# Mutating a nanobody against a Sulfurovum OB domain

Target, a transport-associated OB type 1 domain-containing protein from Sulfurovum (possibly one domain of it): MSRIIATIKKIESIDSLNVVTFVANGSRLTMVSLELGEDISLGRSVTLSCKPTSVALAKPEILQDDMQMLLSYANQITVTITSIDKGRLLSSVLLRFGDATLEALIITASLERMGFEAGDTAVALIKVSDLSILEVLDA

Starting nanobody, numbered sequentially rather than by an antibody scheme: QVQLVESGGGLVQAGGSLRLSCAASGFTSPIYGYAWYRQAPGKEREWVAAIDSNSGSTKYADSVKGRFTISRDNAKNTVYLQMNSLKPEDTAVYYCYVTSENEYWGQGTQVTVSA

Here is the predicted structure of the unmutated complex.
């Protein structure tokens, strides 16, 4: 599980549906949840998590012009690839996002087609339902 | 351009009250909400209270519940923190925080509570 420290920026709720916006490492992140703890409020810091299978990667060219607007992913964050552990069918890609480390599990054939190497810039794509609040941080 | 102007800090004896104000100006985007933080010497900054602009919902840190009240004046774009039953452990620099398209911090106002 990848972990990201974030600050709650905005909460929008209708009935049990909650759309929460965060700031983490200068980027905006969005989560949807049907349940929020009683201590979730504007300005509080939290630990966010996501599964490695929930992290997709795009080439940094997607940052040009309006290409990011063509995707429904609300979470499109710039990352640096720190290492690649290639398996026969699946590869583990470690990513740096500010002070956070993320992991992406990518089909090896896709990784080879994309030509990623350690040190490369990439864009991580994460669906709003694939982020979770693990805990509220004291102070 | 955005400006946050804090006021209302000072020196007060334990059991006393203070009212902090933070006037926000220059916003061209909607304000999502306000919060107050505080930082005591040698400690990390601590979230104290928040108010949501849309719903008006308020939340408080456990250490201040029942003693502090956050409120806002929509006509003045001003957030307030009414601090009652002050204790020496409330001594800190208090910061206004506004979240909108971007996040903004005030310069801070000193609150000192003497025994």
């Amino acid at each position: 599980m990848s972990r990201i420290i974030a600050t709650i920026k905005k909460i929008e709720s209708i009935d049990s549906l909650n759309v929460v916006t965060f700031v983490a490492n200068g980027s905006r992140l969005t989560m949807v949840s049907l349940e929020l703890g009683e201590d979730i409020s504007l300005g509080r810091s939290v630990t966010l998590s996501c599964k490695p299978t929930s992290v997709a990667l795009a080439k940094p060219e997607i940052l040009q012009d309006d290409m990011q607007m063509l995707l429904s992913y609300a979470n499109q964050i710039t990352v640096t690839i720190t290492s690649i552990d290639k398996g026969r069918l699946l590869s583990s890609v470690l990513l740096r996002f500010g002070d956070a480390t993320l992991e992406a599990l990518i089909i090896t054939a896709s990784l080879e087609r994309m030509g990623f190497e350690a040190g490369d810039t990439a864009v991580a794509l994460i669906k709003v339902s694939d982020l979770s609040i693990l805990e509220v941080l004291d102070a | 351009q955005v400006q946050l102007v804090e006021s209302g800090g000072g020196l007060v004896q334990a059991g006393g009250s203070l009212r902090l104000s933070c006037a926000a100006s220059g916003f061209t985007s909607p304000i999502y909400g306000y919060a107050w933080y505080r930082q005591a010497p040698g400690k990390e900054r601590e979230w104290v209270a928040a108010i949501d602009s849309n719903s008006g919902s308020t939340k408080y840190a456990d250490s201040v519940k029942g003693r502090f009240t956050i409120s806002r004046d929509n006509a003045k774009n001003t957030v307030y923190l009414q601090m009652n039953s002050l204790k020496p452990e409330d001594t800190a620099v208090y910061y206004c925080y506004v979240t909108s398209e971007n996040e903004y911090w005030g310069q801070g106002t000193q609150v000192t509570v003497s025994a």

The site comprised target strand residues T7 to I11, V23, R28, G43 and R44, with loop residues E38, I40 to L42 and D138. The nanobody's framework and CDR2 lay along the stretch from E38 to R44, while CDR1 and CDR3 gathered around K9. Nothing was measured in the lab: every structure and effect here is a computed prediction. Each variant was compared with the parent, the best design up to that point.

1. A35->D, in CDR1, was predicted to diminish binding sharply. The alanine had only grazed target L42, and the variant could not be placed with confidence. A carboxylate beside a leucine would probably shed water without finding a compensating partner.

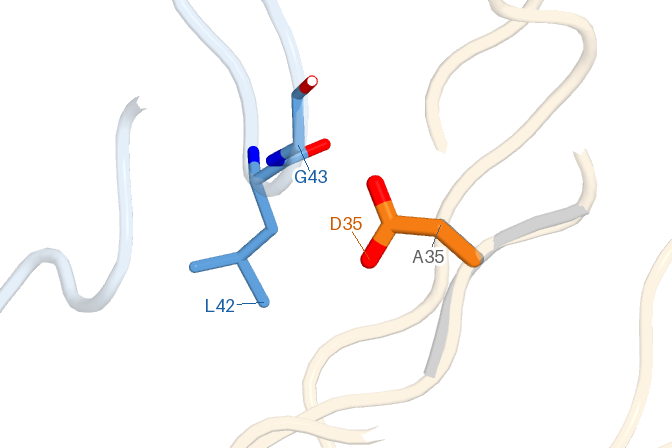
A35->D laid onto the parent's pose near target L42 and G43, with the old side chain gray, the new one orange and target residues blue. Dashes in these pictures mark polar contacts in a single prediction; the description keeps to bonds found in a majority of the models.

2. A50->V, in CDR2, was predicted to impair binding severely. The alanine's methyl had rested against target L42, whereas valine gave no reliable pose. Two extra methyl groups may have overfilled a snug contact.

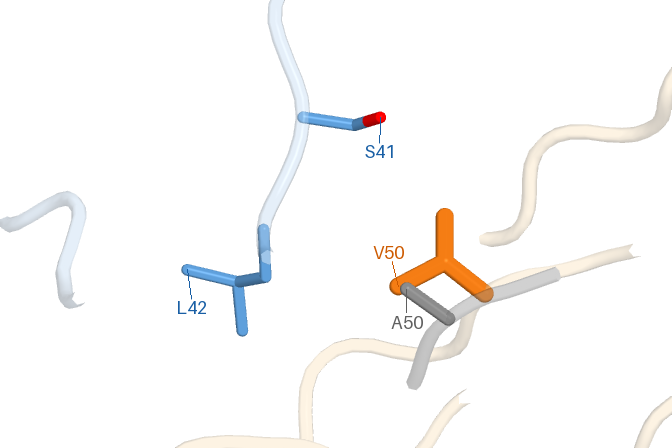
A50->V with target S41 and L42.

3. For E103->K, in CDR3, the prediction was greatly diminished binding. The glutamate had lain against target K9 and V23 and formed a salt bridge with K9. The variant's placement was uncertain, but reversing the charge presumably turned attraction into repulsion.

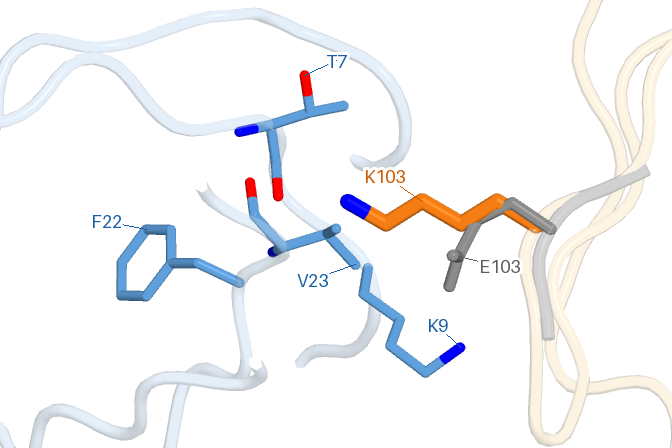
E103->K laid onto the parent's pose, with target T7, K9, F22 and V23.

4. G33->F, in CDR1, was predicted to impair binding badly. The glycine had been just within reach of target L42, and no dependable complex emerged with phenylalanine. There may have been no room for a ring, or the loop may have needed glycine's backbone freedom.

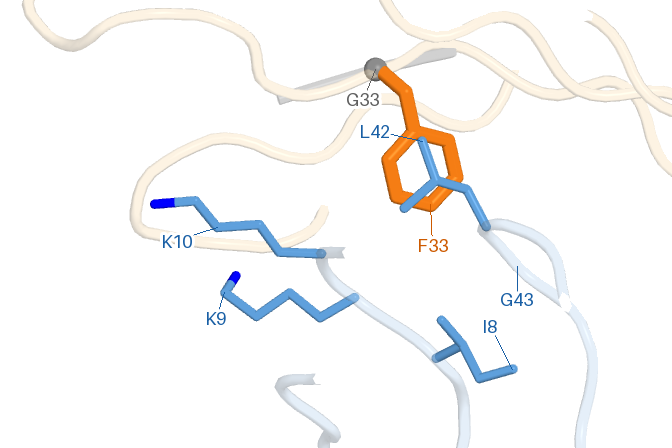
G33->F laid onto the parent's pose, with target I8, K9, K10, L42 and G43.

5. S100->T, in CDR3, was predicted to diminish binding steeply. The serine had hydrogen-bonded to target K9 through its backbone, which threonine also offers, so the contacts did not explain why the pose became uncertain. Branching may have disturbed the loop.

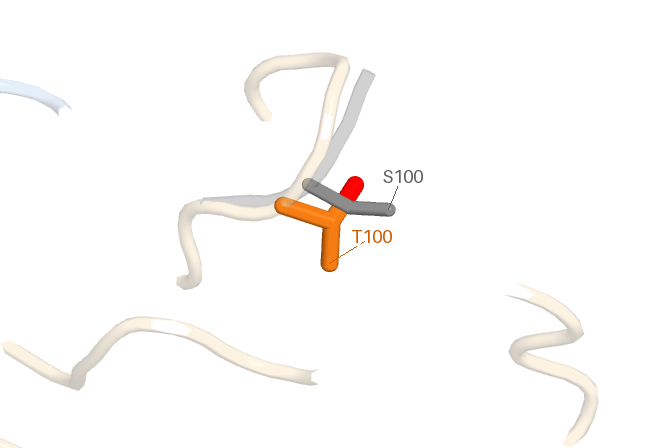
S100->T, with no target residue close enough to be drawn.

6. A50->G was predicted to impair binding, though less than valine had. It removed the methyl that met target L42 and left no trustworthy pose. With both a larger and a smaller residue disfavored, this spot seemed sized for alanine.

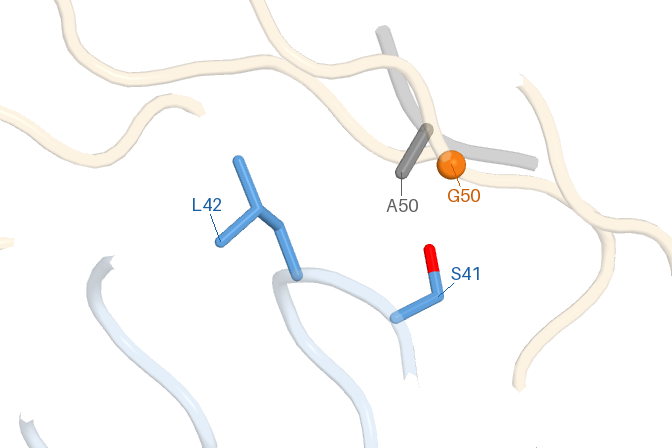
A50->G with target S41 and L42.

7. With Y97->F, in CDR3, predicted binding was heavily impaired. The tyrosine had only brushed target T7, I8 and G43, yet deleting its hydroxyl left the complex ill-defined. Its reach or polarity may have mattered, although no hydrogen bond to the target was seen.

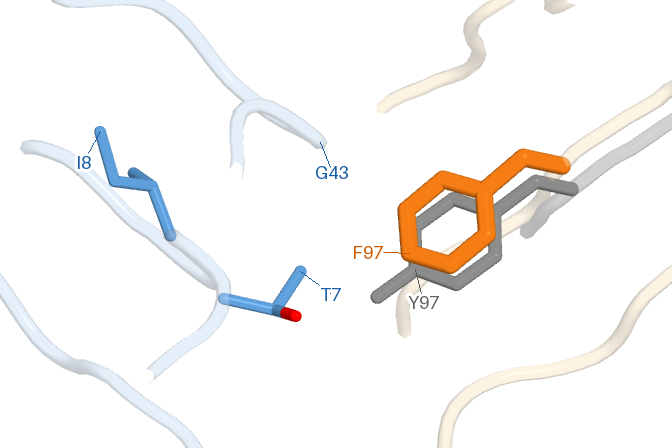
Y97->F with target T7, I8 and G43.

8. S100->D was predicted to diminish binding greatly. No credible pose remained in which to look for the backbone bond to target K9. As with threonine, the cause may have lain within CDR3, where a third acid now joined E101 and E103.

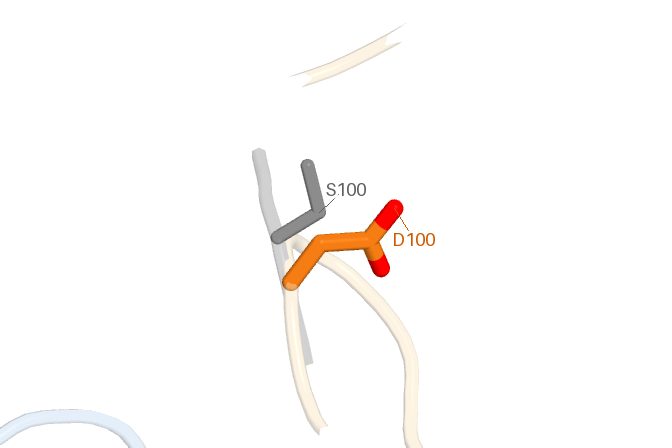
S100->D, with no target residue near enough to show.

9. D52->N, in CDR2, was predicted to boost binding. The aspartate had leaned on target L42, while the asparagine hydrogen-bonded to the backbone of target I11. An amide can donate to a backbone carbonyl, as a carboxylate cannot, which may have helped. Although the nanobody's E103 lost touch with target V23, this variant became the parent.

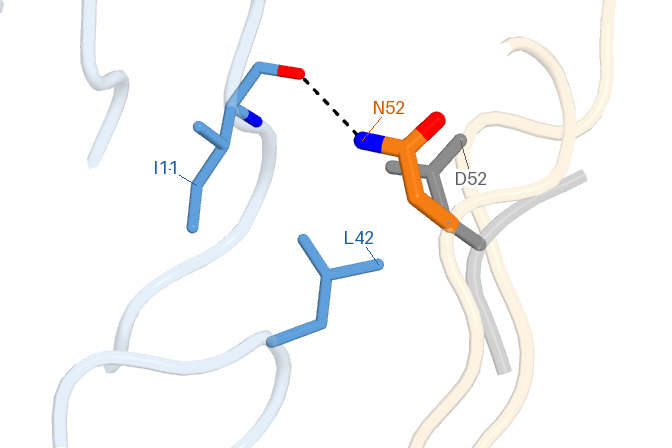
D52->N with target I11 and L42.

10. N52->L was predicted to impair binding severely. Leucine is close to asparagine in size but cannot make its hydrogen bond to target I11, and the pose became unreliable. A small polar group probably suited this stretch of backbone better.

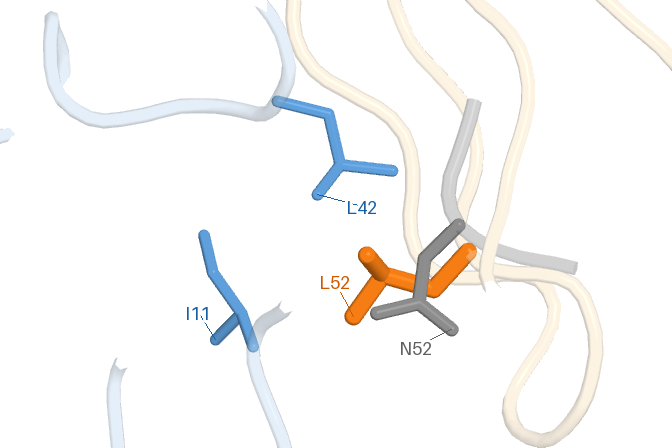
N52->L with target I11 and L42.

11. Y97->W was predicted to improve binding greatly. In the parent the tyrosine had sat against target G43, and tryptophan covered both G43 and L42. Glycine leaves the backbone exposed, a flat surface that likely suited the broad indole. Tryptophan also retains a polar group, which phenylalanine lacked. W97 was carried forward alongside N52.

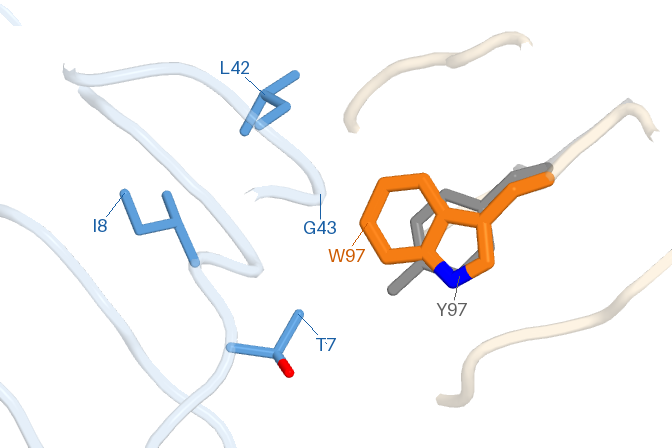
Y97->W with target T7, I8, L42 and G43.

12. The reversion N52->D left predicted binding essentially unchanged. The hydrogen bond to target I11 gave way to glancing contact with I11 and L42. That bond was apparently dispensable once W97 was present, so the earlier gain may have depended on context. The parent kept N52.

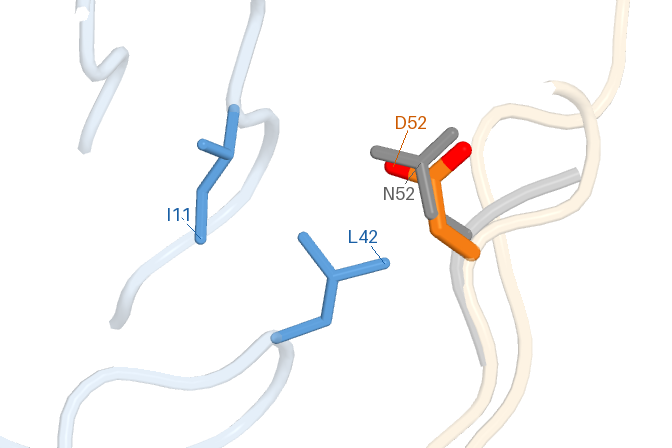
N52->D with target I11 and L42.

13. W97->L was predicted to diminish binding drastically. The indole had spanned target L42 and G43, and leucine produced no convincing complex. Hydrophobicity alone seemed insufficient: both residues that fared well here, tyrosine and tryptophan, were large aromatics with a polar group.

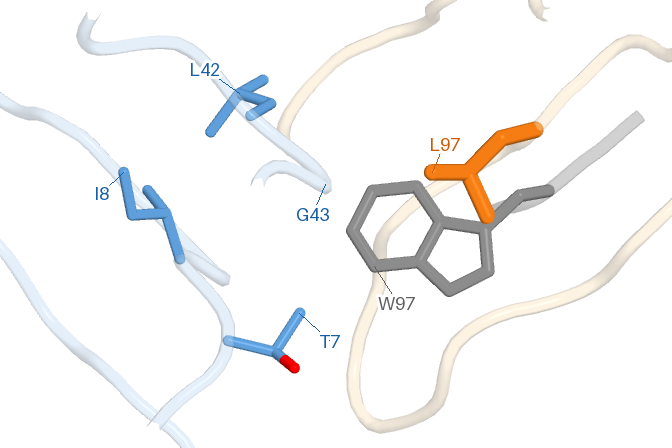
W97->L with target T7, I8, L42 and G43.

14. For E103->Y, binding was predicted to be strongly impaired. Tyrosine settled against target T7 and V23 but gave up the salt bridge and packing with K9. Although the nanobody's T99 gained contact with K9, its Y32 and S100 lost theirs, and its E101 lost the backbone bond to target R28. The glutamate had probably held K9 where its other partners could reach it.

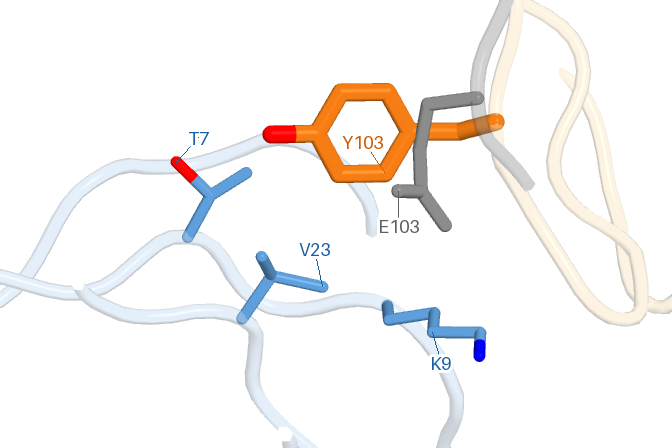
E103->Y with target T7, K9 and V23.

15. T99->F, in CDR3, was predicted to diminish binding substantially. Threonine had hydrogen-bonded to the backbone of target K9, and with phenylalanine the nanobody had no well-defined placement. Losing the hydroxyl, adding bulk, or both could have been responsible.

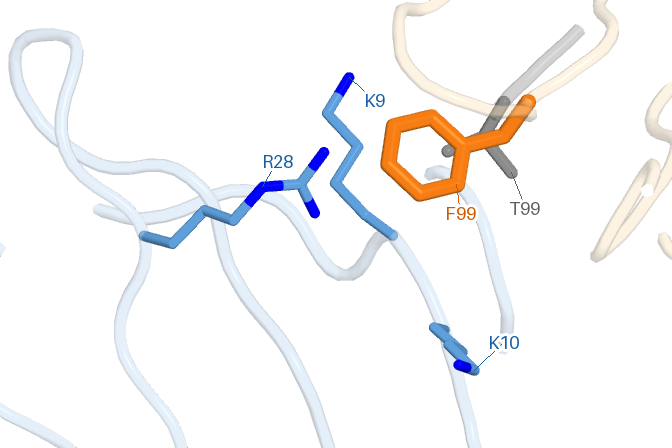
T99->F with target K9, K10 and R28.

16. A35->T was predicted to boost binding. Where alanine had hardly reached target L42, threonine fitted against G43. The nanobody's W97 also traded its L42 contact for target T7, I8 and K9. A small neutral side chain may have filled a gap and nudged the indole toward that strand, without the charge that aspartate had brought. This variant became the parent.

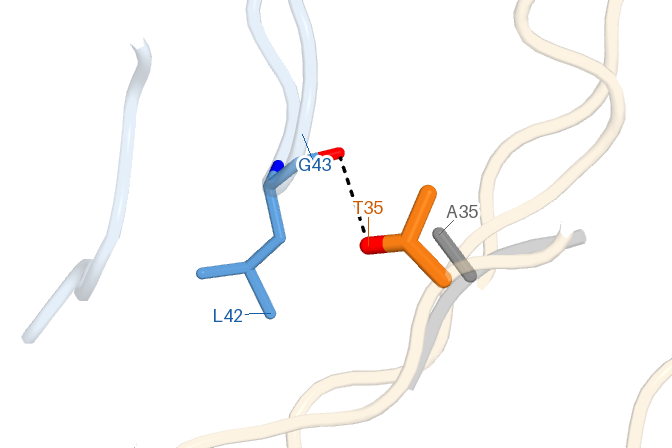
A35->T with target L42 and G43.

17. Y32->Q, in CDR1, was predicted to impair binding markedly. Tyrosine had lain against both target K9 and K10, whereas glutamine kept only K10. An aromatic face suits the long aliphatic stems of lysines, and a flexible amide was probably a poor substitute.

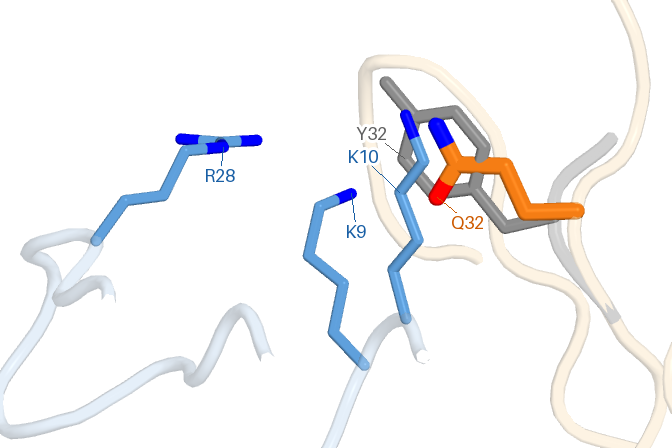
Y32->Q with target K9, K10 and R28.

The best design overall carried A35->T, D52->N and Y97->W. It had a confidently modelled interface and was predicted to bind far better than the starting nanobody.

Its sequence: QVQLVESGGGLVQAGGSLRLSCAASGFTSPIYGYTWYRQAPGKEREWVAAINSNSGSTKYADSVKGRFTISRDNAKNTVYLQMNSLKPEDTAVYYCWVTSENEYWGQGTQVTVSA

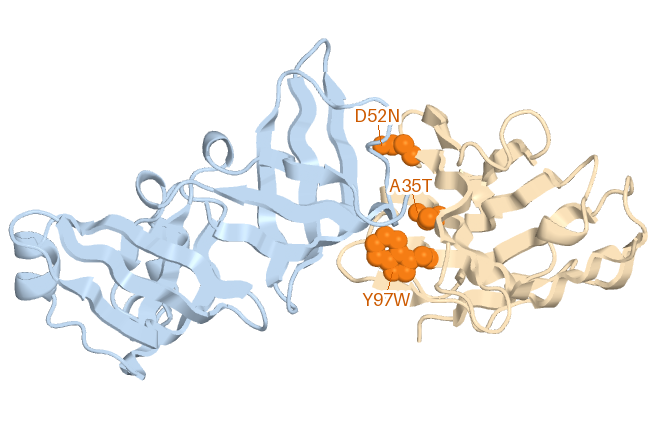
The whole final complex, with the target pale blue, the nanobody pale orange and the side chains that differ from the start as orange spheres.

The predictions favored a binder that surrounds target K9. On the nanobody, that meant an aromatic Y32 against the lysine pair, a small hydroxyl-bearing T99 bonded to the target backbone, backbone hydrogen bonds from S100 and E101, and an acidic E103 for the salt bridge.

Around target L42 and G43, they favored close complementarity: tryptophan at binder position 97, which gave the largest gain, threonine at 35, alanine at 50 and glycine at 33. Position 52 preferred a small polar residue, with asparagine and aspartate about equal once W97 was in place. Framework Y37 and W47, with K59 of CDR2, hydrogen-bonded to the target backbone at G43, L42 and E38 respectively, but were never varied.

The changes to avoid, by these predictions, were aspartate at 35, bulk at 33, 50 or 99, glycine at 50, leucine at 52, phenylalanine or leucine at 97, and loss of the ring at 32 or the acid at 103. Even S100, whose contact ran through its backbone, tolerated neither threonine nor aspartate.